# Changing an antibody Fv against a glutaredoxin family protein

The target was a glutaredoxin family protein.

Target sequence: MATKIIVYTKNNCPNCMHVKFGLKAAEVEFEERNIEEKEEYRKEFDTYGYNAAPVTVFPSGNVLAGFERKEFEDELGF

Starting Fv, numbered sequentially along each chain: VH: QVQLVQSGAEVKKPGASVKVSCKASGYTFTDTNMHWVRQAPGQGLEWMGYINPRSGGTKYNEKFRGKATMTSDTSASTAYMELSSLRSDDTAVYYCARGESFFSPSFYWGQGTTVTVSS VL: DIVMTQSPSTLSASVGDRVTITCKASQDMGKFRAWYQQKPGKAPKLLISDTTKLQSGVPSRFSGSGSGTEFTLTISSLQPDDFATYFCQQYVGESSTFGQGTKLEIK

Computed backbone of the complex, before any changes:
């Protein structure tokens, strides 16, 4: 099941890597937006009101902060 | 209980092919990837790759690209790995292993299939 | 590419001893690490996942710990059933890397 998902990341972020690699392993499409690469991404990230990466935005409108395995599994239908 | 039951031992000559099966039960086959791991005699564990049973998509360790072909049959809850152009150094035990989830590939293993390649 | 260094390669110990096996990864990839026990002629058995999570049916004398690039398996009081080979695993991207193994032998 493929959906368009946005993952806001930063450098040196193990949870960011786990989210990206889990999505790749499940063959779920996503767009990475590294907040250290573009000010635009940083501004977008800040609007969600979380103080740590990663922040994952789903097409459903749900937003997950950090990485909790069950939350991702539930959202993706696994 | 989760079970992974592999096909029986094989003895092959150099140049032949072998296809090992791994039948899964006790969990939803499409909820995690199926991995394959090699263990040569007296050696450690070497990850070969996985198949995503939902899509049929695969990821290979580069060492085994072109040697191994991983497939699955979702209706039979069975994964397969075919080894081609066998050489004597392909002699090993081959394990299937399911990851705990797509997000955590901590493995639960099949019993292993011994493949012996000799003249 | 993550390099996993497991130590020691062989460990001689007696029943009742406390032993520790260590794995070091070349890069911190978070908590998704596992430990396996393997006896001759048998498949590996998962003991510990997510660095510290003891699997169902595994005796409580087994424990895992670690952070950053280093993580350990500890057996608090060896039993005869514990003499085996142990492997660590670190989840690395879309793949896994195993340590070279530690053979735990009777002294």
């Amino acid at each position: 099941m493929a959906t368009k998902i946005i993952v806001y990341t930063k450098n040196n972020c193990p949870n960011c890597m786990h989210v990206k690699f889990g999505l790749k392993a499940a063959e779920v499409e996503f767009e990475e937006r590294n907040i250290e690469e573009k000010e635009e991404y940083r501004k977008e990230f800040d609007t969600y009101g979380y103080n740590a990466a990663p922040v994952t935005v789903f097409p459903s409108g749900n937003v997950l902060a950090g990485f909790e395995r069950k939350e991702f599994e539930d959202e993706l239908g696994f | 209980q989760v079970q992974l039951v592999q096909s029986g031992a094989e003895v092959k000559k150099p140049g032949a092919s072998v296809k090992v099966s791994c039948k899964a039960s006790g969990y939803t086959f499409t909820d995690t990837n199926m991995h394959w791991v090699r263990q040569a005699p007296g050696q450690g564990l070497e990850w070969m790759g996985y198949i995503n049973p939902r899509s049929g998509g695969t990821k290979y360790n580069e060492k085994f690209r072109g040697k191994a072909t991983m497939t699955s049959d979702t209706s039979a809850s069975t994964a397969y790995m075919e080894l081609s152009s066998l050489r004597s150094d392909d002699t090993a035990v081959y394990y299937c292993a399911r990851g705990e989830s797509f997000f955590s590939p901590s493995f639960y293993w099949g019993q292993g299939t011994t493949v012996t390649v000799s003249s | 590419d993550i390099v996993m260094t497991q130590s020691p390669s062989t460990l001689s110990a007696s029943v009742g001893d406390r032993v520790t096996i260590t794995c070091k990864a070349s890069q911190d990839m978070g908590k998704f690490r596992a430990w396996y026990q393997q006896k001759p002629g048998k498949a590996p058995k998962l003991l510990i996942s997510d660095t510290t999570k003891l699997q169902s049916g595994v005796p409580s004398r087994f424990s895992g710990s670690g952070s950053g690039t280093e993580f350990t398996l500890t057996i608090s009081s060896l039993q005869p059933d514990d003499f085996a080979t142990y492997f660590c695993q670190q989840y690395v991207g879309e793949s896994s890397t195993f340590g070279q193994g530690t053979k735990l032998e009777i002294k």

Every structure and binding outcome here is a computed prediction, not a measurement.

1. Against the target, the VL F32S mutant was predicted to perform on a par with the starting design, the first template. This CDR-L1 phenylalanine had rested against target H18 and F67, which the small serine only grazed. VH S101 meanwhile gained packing against target E73, perhaps offsetting the loss. The template stayed as it was.

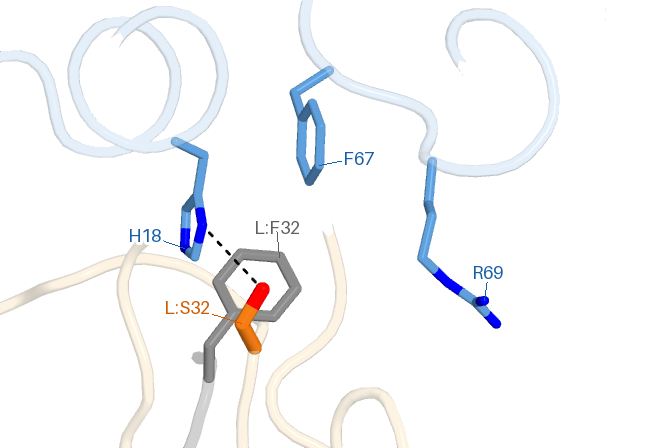
VL F32S is shown with target H18, F67 and R69, with the old side chain in gray, the new one in orange and target residues in blue. In every panel, a dashed line is a polar contact in that particular model; some don't hold up in repeat predictions, and the text doesn't count them.

2. Applied to the template, VH F102I was computed to be binding-neutral and was not kept. The CDR-H3 phenylalanine had covered target A25, A26 and F78. Isoleucine held on to the last two, and VL V92 gained contact with target F21. A branched hydrophobic side chain apparently served this nonpolar patch about as well.

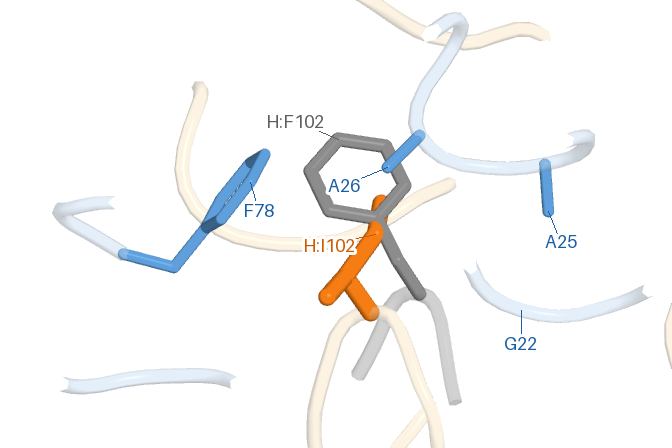
VH F102I is shown with target G22, A25, A26 and F78.

3. Relative to the template, VH N33S was expected to bind about the same, so asparagine stayed. In CDR-H1, it had hydrogen-bonded to the backbone of target A25, whereas the shorter serine made no lasting contact. VH N52 also lost its packing against target E27, while VH S101 settled against target E73. The hydrogen bond seemed dispensable in this setting.

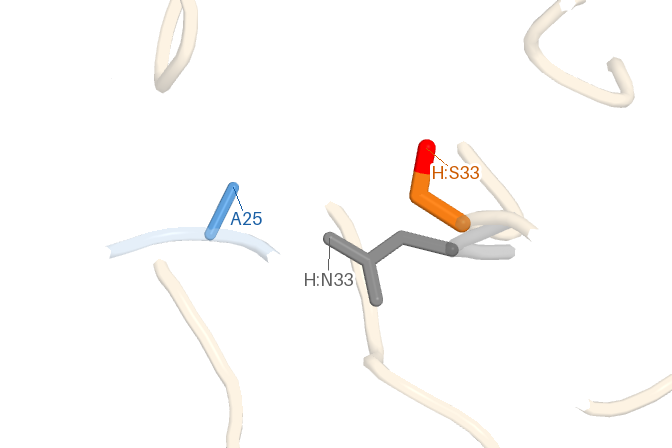
VH N33S is shown with target A25.

4. With VH E100D, predicted binding appeared unaffected, and the template was retained. Both glutamate and the shorter aspartate formed a salt bridge from CDR-H3 to target R69, suggesting that the negative charge mattered more than the exact reach.

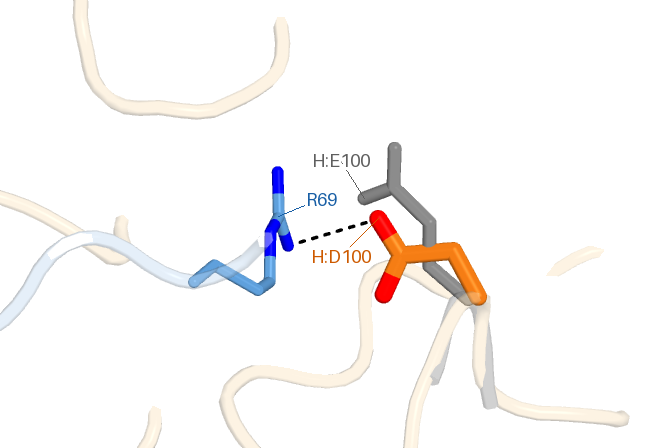
VH E100D is shown with target R69.

5. The VL G30A mutant was predicted to outperform the template and took its place. Glycine in CDR-L1 had only brushed target P14, but alanine, with its added methyl group, packed against it. Nearby, VL D28 also met target P14, VL F32 met target N15, and VL K31 formed a salt bridge with target E68, although VL M29 lost its packing against target M17. The benefit may have come from the loop's new fit as much as from the methyl itself.

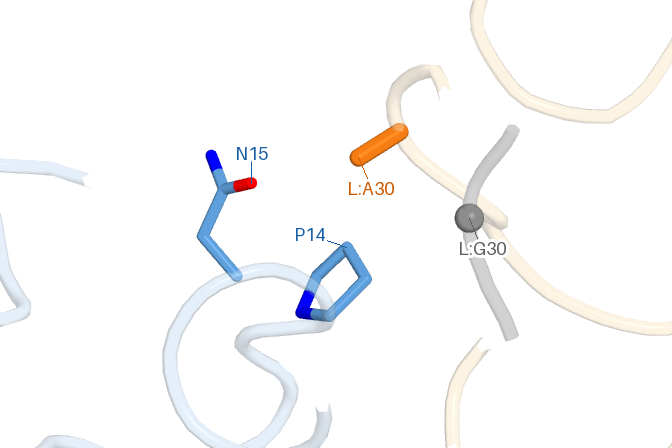
VL G30A is shown with target P14 and N15.

6. Added to the new template, VH G57N was neutral for modelled binding and was left out. The CDR-H2 glycine had scarcely reached target E27, while asparagine lay against it and made a hydrogen bond. Polar groups must give up water to pair, which may explain why the extra bond brought no clear benefit.

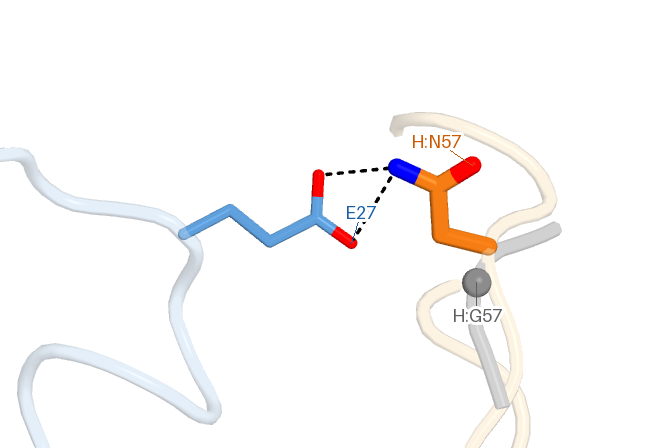
VH G57N is shown with target E27.

7. Compared with the template, VL G93F was expected to bind worse and was dropped. Glycine in CDR-L3 had made only glancing contact with target F21, and the new ring packed against both target M17 and F21. However, VL A30 lost its packing on target P14, and VL V92 lost both its packing on target M17 and its backbone hydrogen bond to target H18. Making room for the ring probably cost more than it returned.

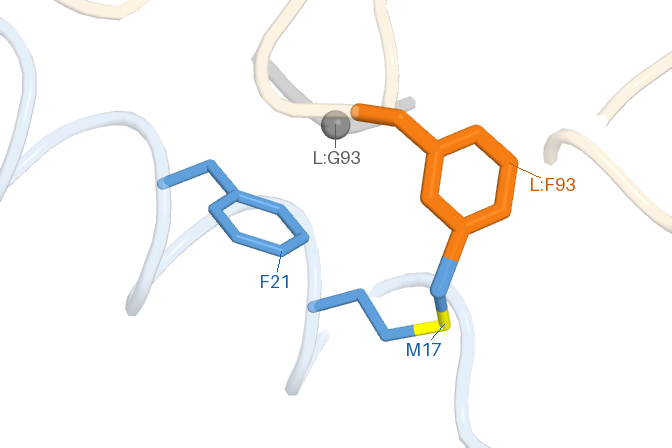
VL G93F is shown with target M17 and F21.

8. In the presence of VL K31Y, computed binding appeared enhanced, and this mutant became the template. The CDR-L1 lysine's salt bridge with target E68 gave way to tyrosine packing against target M17 and F21. Methionine and phenylalanine are good partners for an aromatic ring, and covering them was plausibly worth more than the charge pair.

The heavy chain's contacts shifted too. VH D31 gained packing against target F78 and VH E100 against target R69, while the hydrogen bond from VH N52 moved from the backbone of target A25 to that of A26. VH Y50 lost its packing on target A25, and VH F103 its backbone hydrogen bond to target H18.

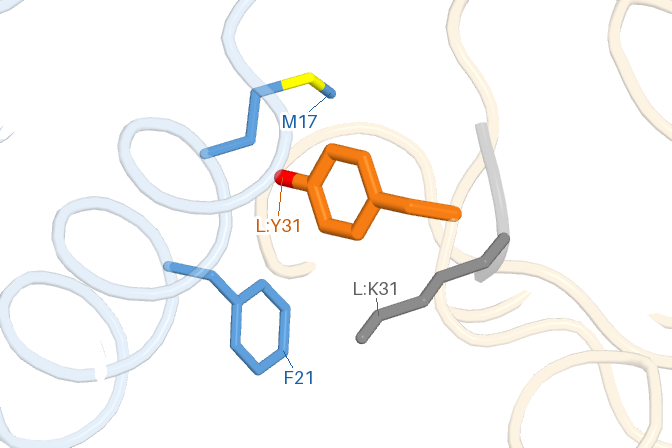
VL K31Y is shown with target M17 and F21, with the old binder laid onto the new pose.

9. The VL A30G mutant, a return to glycine, was predicted to match the template, so alanine was carried forward. By now that alanine had no stable contact with the target, and glycine merely skimmed target M17. The methyl's earlier advantage seemed to belong to the pose adopted before VL Y31 arrived.

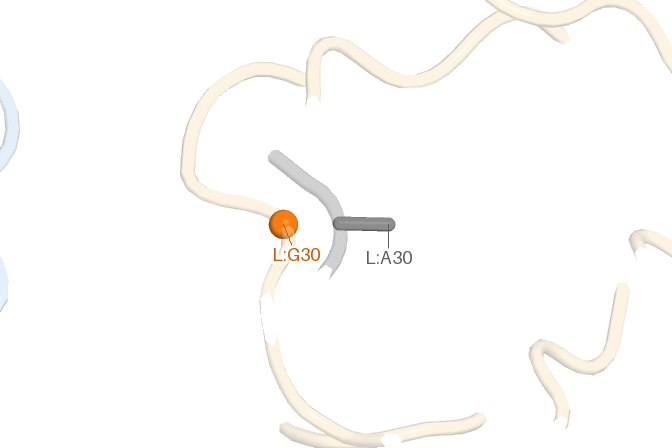
VL A30G is shown with no target residue close enough to be drawn.

10. Applied to the template, VH S101R strongly disfavored predicted binding and was rejected. The CDR-H3 serine had hydrogen-bonded to target R69 and E73. The mutant could not be placed reliably on the target, so its contacts were unknown. A long, positive side chain beside target R69 may have brought both crowding and repulsion.

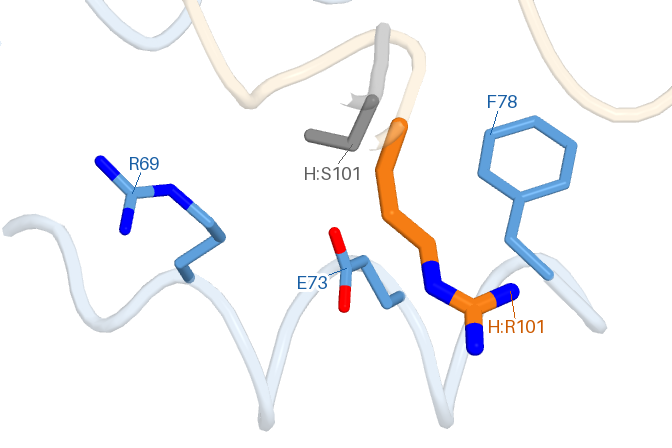
VH S101R is shown with target R69, E73 and F78.

11. Relative to the template, VH F102Y was expected to bind better, and the change was carried forward. Tyrosine covered target A25, A26 and F78 just as phenylalanine had, so the differences lay around it. VH R54 gained a hydrogen bond to the backbone of target A26, VH N52 switched its bond back to target A25, and the VH F103 backbone bonded to target H18 again. Packing was lost between VH F103 and target F78, and between VH P105 and target F21. The hydroxyl had no evident partner of its own and may have helped indirectly, by favoring this arrangement.

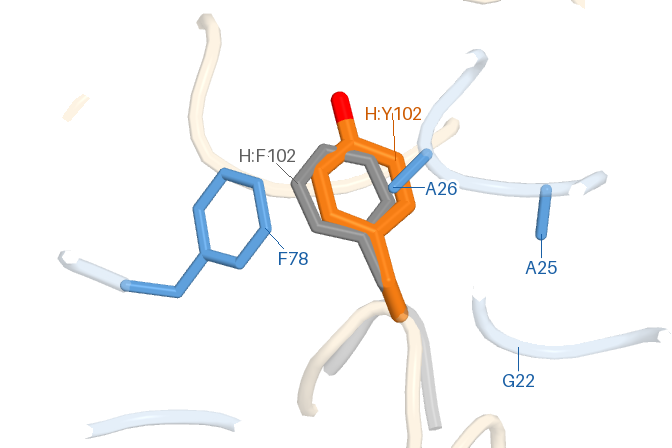
VH F102Y is shown with target G22, A25, A26 and F78.

12. With VL F32T, modelled binding appeared diminished, and phenylalanine stayed. The ring had only lightly touched target H18 in this template. Threonine made no persistent contact, while VH F103 gained packing against target R69. These contacts did not explain the decline. Serine had been tolerated here in the starting design, so either threonine's branched shape or the altered surroundings could have been responsible.

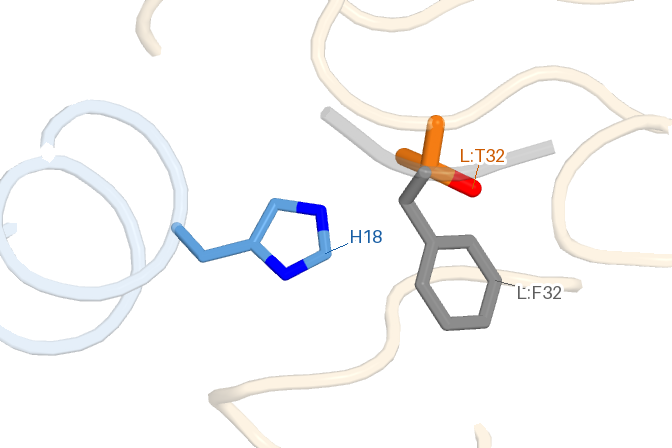
VL F32T is shown with target H18.

13. The VL M29I mutant was predicted to perform worse than the template and was set aside. Methionine had grazed target M17, and isoleucine grazed target P14 instead. Its CDR-L1 neighbor VL Y31, however, lost its packing against target M17 and H18. New contacts of VH Y50, VH F103 and VL D28 with target A25, F78 and P14, respectively, apparently did not compensate. Methionine may have helped to position the tyrosine.

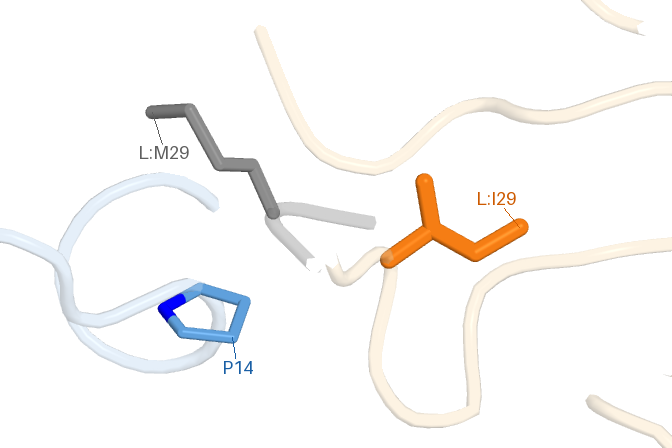
VL M29I is shown with target P14, with the old binder laid onto the new pose.

14. Introduced into the template, VH S106L sharply reduced computed binding and was not kept. Neither side chain at this CDR-H3 position held a steady contact with the target. Yet VH R54 lost packing on target F78, VH E100 lost packing on target R69, and VH F103 lost its backbone hydrogen bond to target H18. VH Y50, S101 and F103 gained packing on target A25, E73 and F78, respectively. The bulkier leucine probably pushed the loop into a less suitable shape.

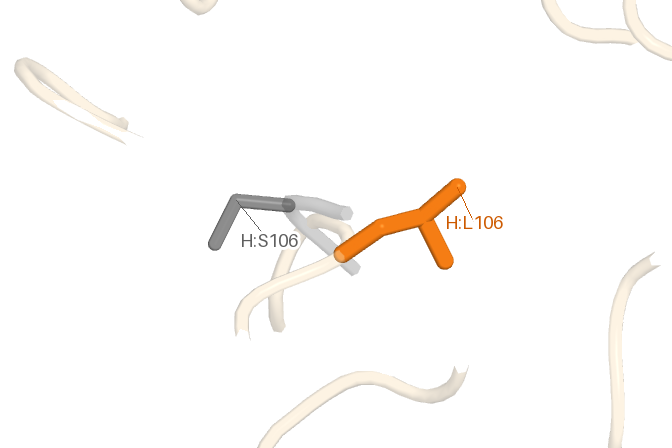
VH S106L is shown with no target residue near enough to be drawn.

15. Compared with the template, VH F107A was expected to bind far worse and was discarded. Again, neither the old nor the new CDR-H3 residue engaged the target consistently. VH E100 nevertheless lost its salt bridge and packing with target R69. VH F103 moved its backbone hydrogen bond from target H18 to R69 and packed there, and VH S101 gained packing on target E73. The missing ring had likely supported the loop from within the antibody.

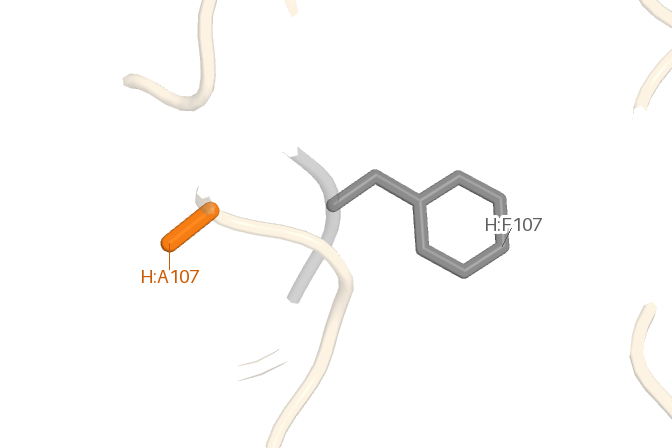
VH F107A is shown with no target residue close enough to appear.

16. In the presence of VH F103L, predicted binding appeared greatly diminished, so the template stood. This CDR-H3 phenylalanine had nestled among target G22, L23, F67, F72 and L76. Leucine kept target G22 and F72 and met E73, but gave up L23, F67 and L76. Its backbone bonded to target R69 as well as H18, while VH E100 lost packing on target R69. The smaller side chain seemed unable to fill this hydrophobic pocket.

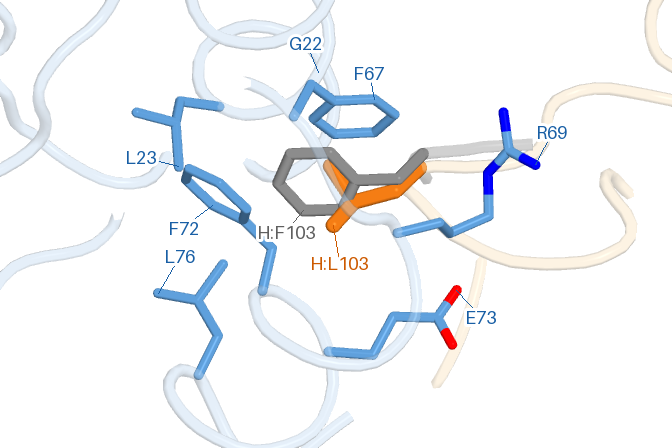
VH F103L is shown with target G22, L23, F67, R69, F72, E73 and L76.

17. The VH F103Y mutant was predicted to fall far short of the template and was rejected. Tyrosine kept most of the ring's contacts, added packing against target H18, V19 and R69, and hydrogen-bonded to the backbone of target V19. VL Y91 also gained contact with target F21. However, packing on target L23 and the backbone bond to target H18 disappeared. Burying the hydroxyl may have been costly and shifted the ring from its preferred seat.

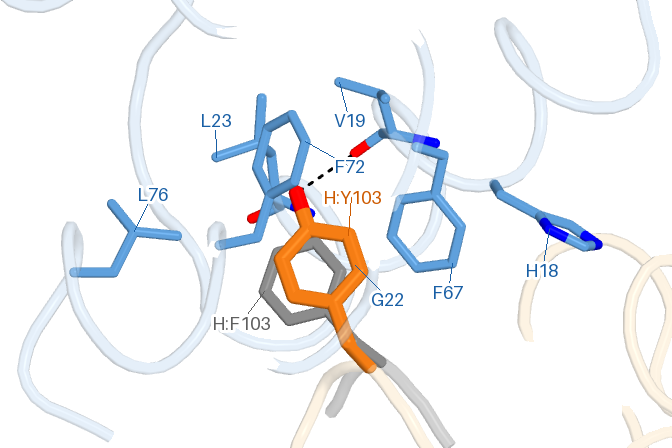
VH F103Y is shown with target H18, V19, G22, L23, F67, F72 and L76.

18. Applied to the template, VH F103Q heavily disfavored modelled binding and was dropped. No trustworthy structure of the complex emerged, so the contacts could not be compared. A flexible, polar amide was presumably a poor substitute for a phenyl ring among the target's leucines and phenylalanines.

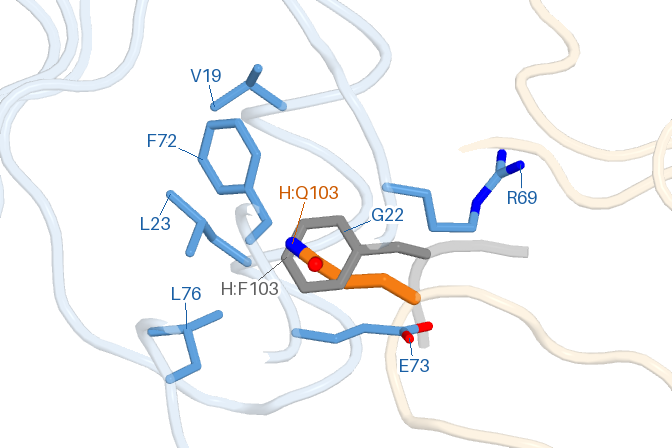
VH F103Q is shown with target V19, G22, L23, R69, F72, E73 and L76.

The best design overall was VL G30A + VL K31Y + VH F102Y. It was predicted to bind far better than the start, and its interface was modelled with confidence.

Final sequence: VH: QVQLVQSGAEVKKPGASVKVSCKASGYTFTDTNMHWVRQAPGQGLEWMGYINPRSGGTKYNEKFRGKATMTSDTSASTAYMELSSLRSDDTAVYYCARGESYFSPSFYWGQGTTVTVSS VL: DIVMTQSPSTLSASVGDRVTITCKASQDMAYFRAWYQQKPGKAPKLLISDTTKLQSGVPSRFSGSGSGTEFTLTISSLQPDDFATYFCQQYVGESSTFGQGTKLEIK

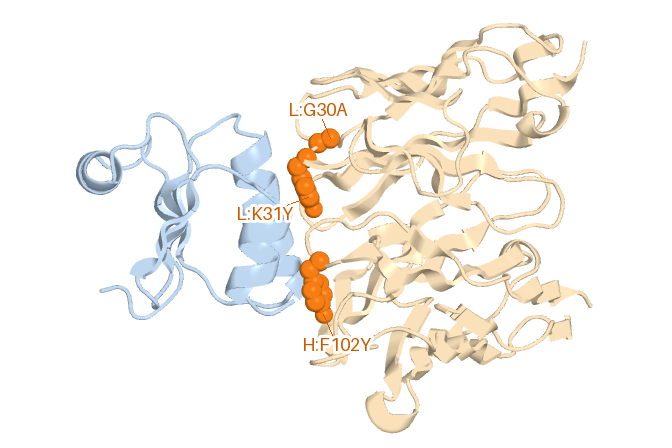
The whole final complex is shown with the target in pale blue, the binder in pale orange and the side chains that differ from the start as orange spheres.

The predictions favored a binder that laid aromatic rings against the target's helices. The most demanding position tested was VH 103, where phenylalanine fitted the pocket of target G22, L23, F67, F72 and L76. Beside it, tyrosine did best at VH 102, over target A25, A26 and F78. Tyrosine also beat lysine at VL 31, where it covered target M17, H18 and F21. Alanine at VL 30 helped at first, but glycine did as well once that tyrosine was present.

Around these rings, the predictions accepted either acidic residue at VH 100 to pair with target R69, and much preferred the small, polar serine to arginine at VH 101, near target E73. VH N33, N52, R54 and S55 supplied hydrogen bonds along target A25 to E27, although removing a bond at VH 33 or adding one at VH 57 made little difference.

The predictions argued against smaller or more polar replacements at VH 103, added bulk at VH 106 or VL 93, removal of the ring at VH 107, isoleucine at VL 29 and threonine at VL 32. Most of these positions hardly touched the target, which suggests that they mattered by holding the contacting loops in shape.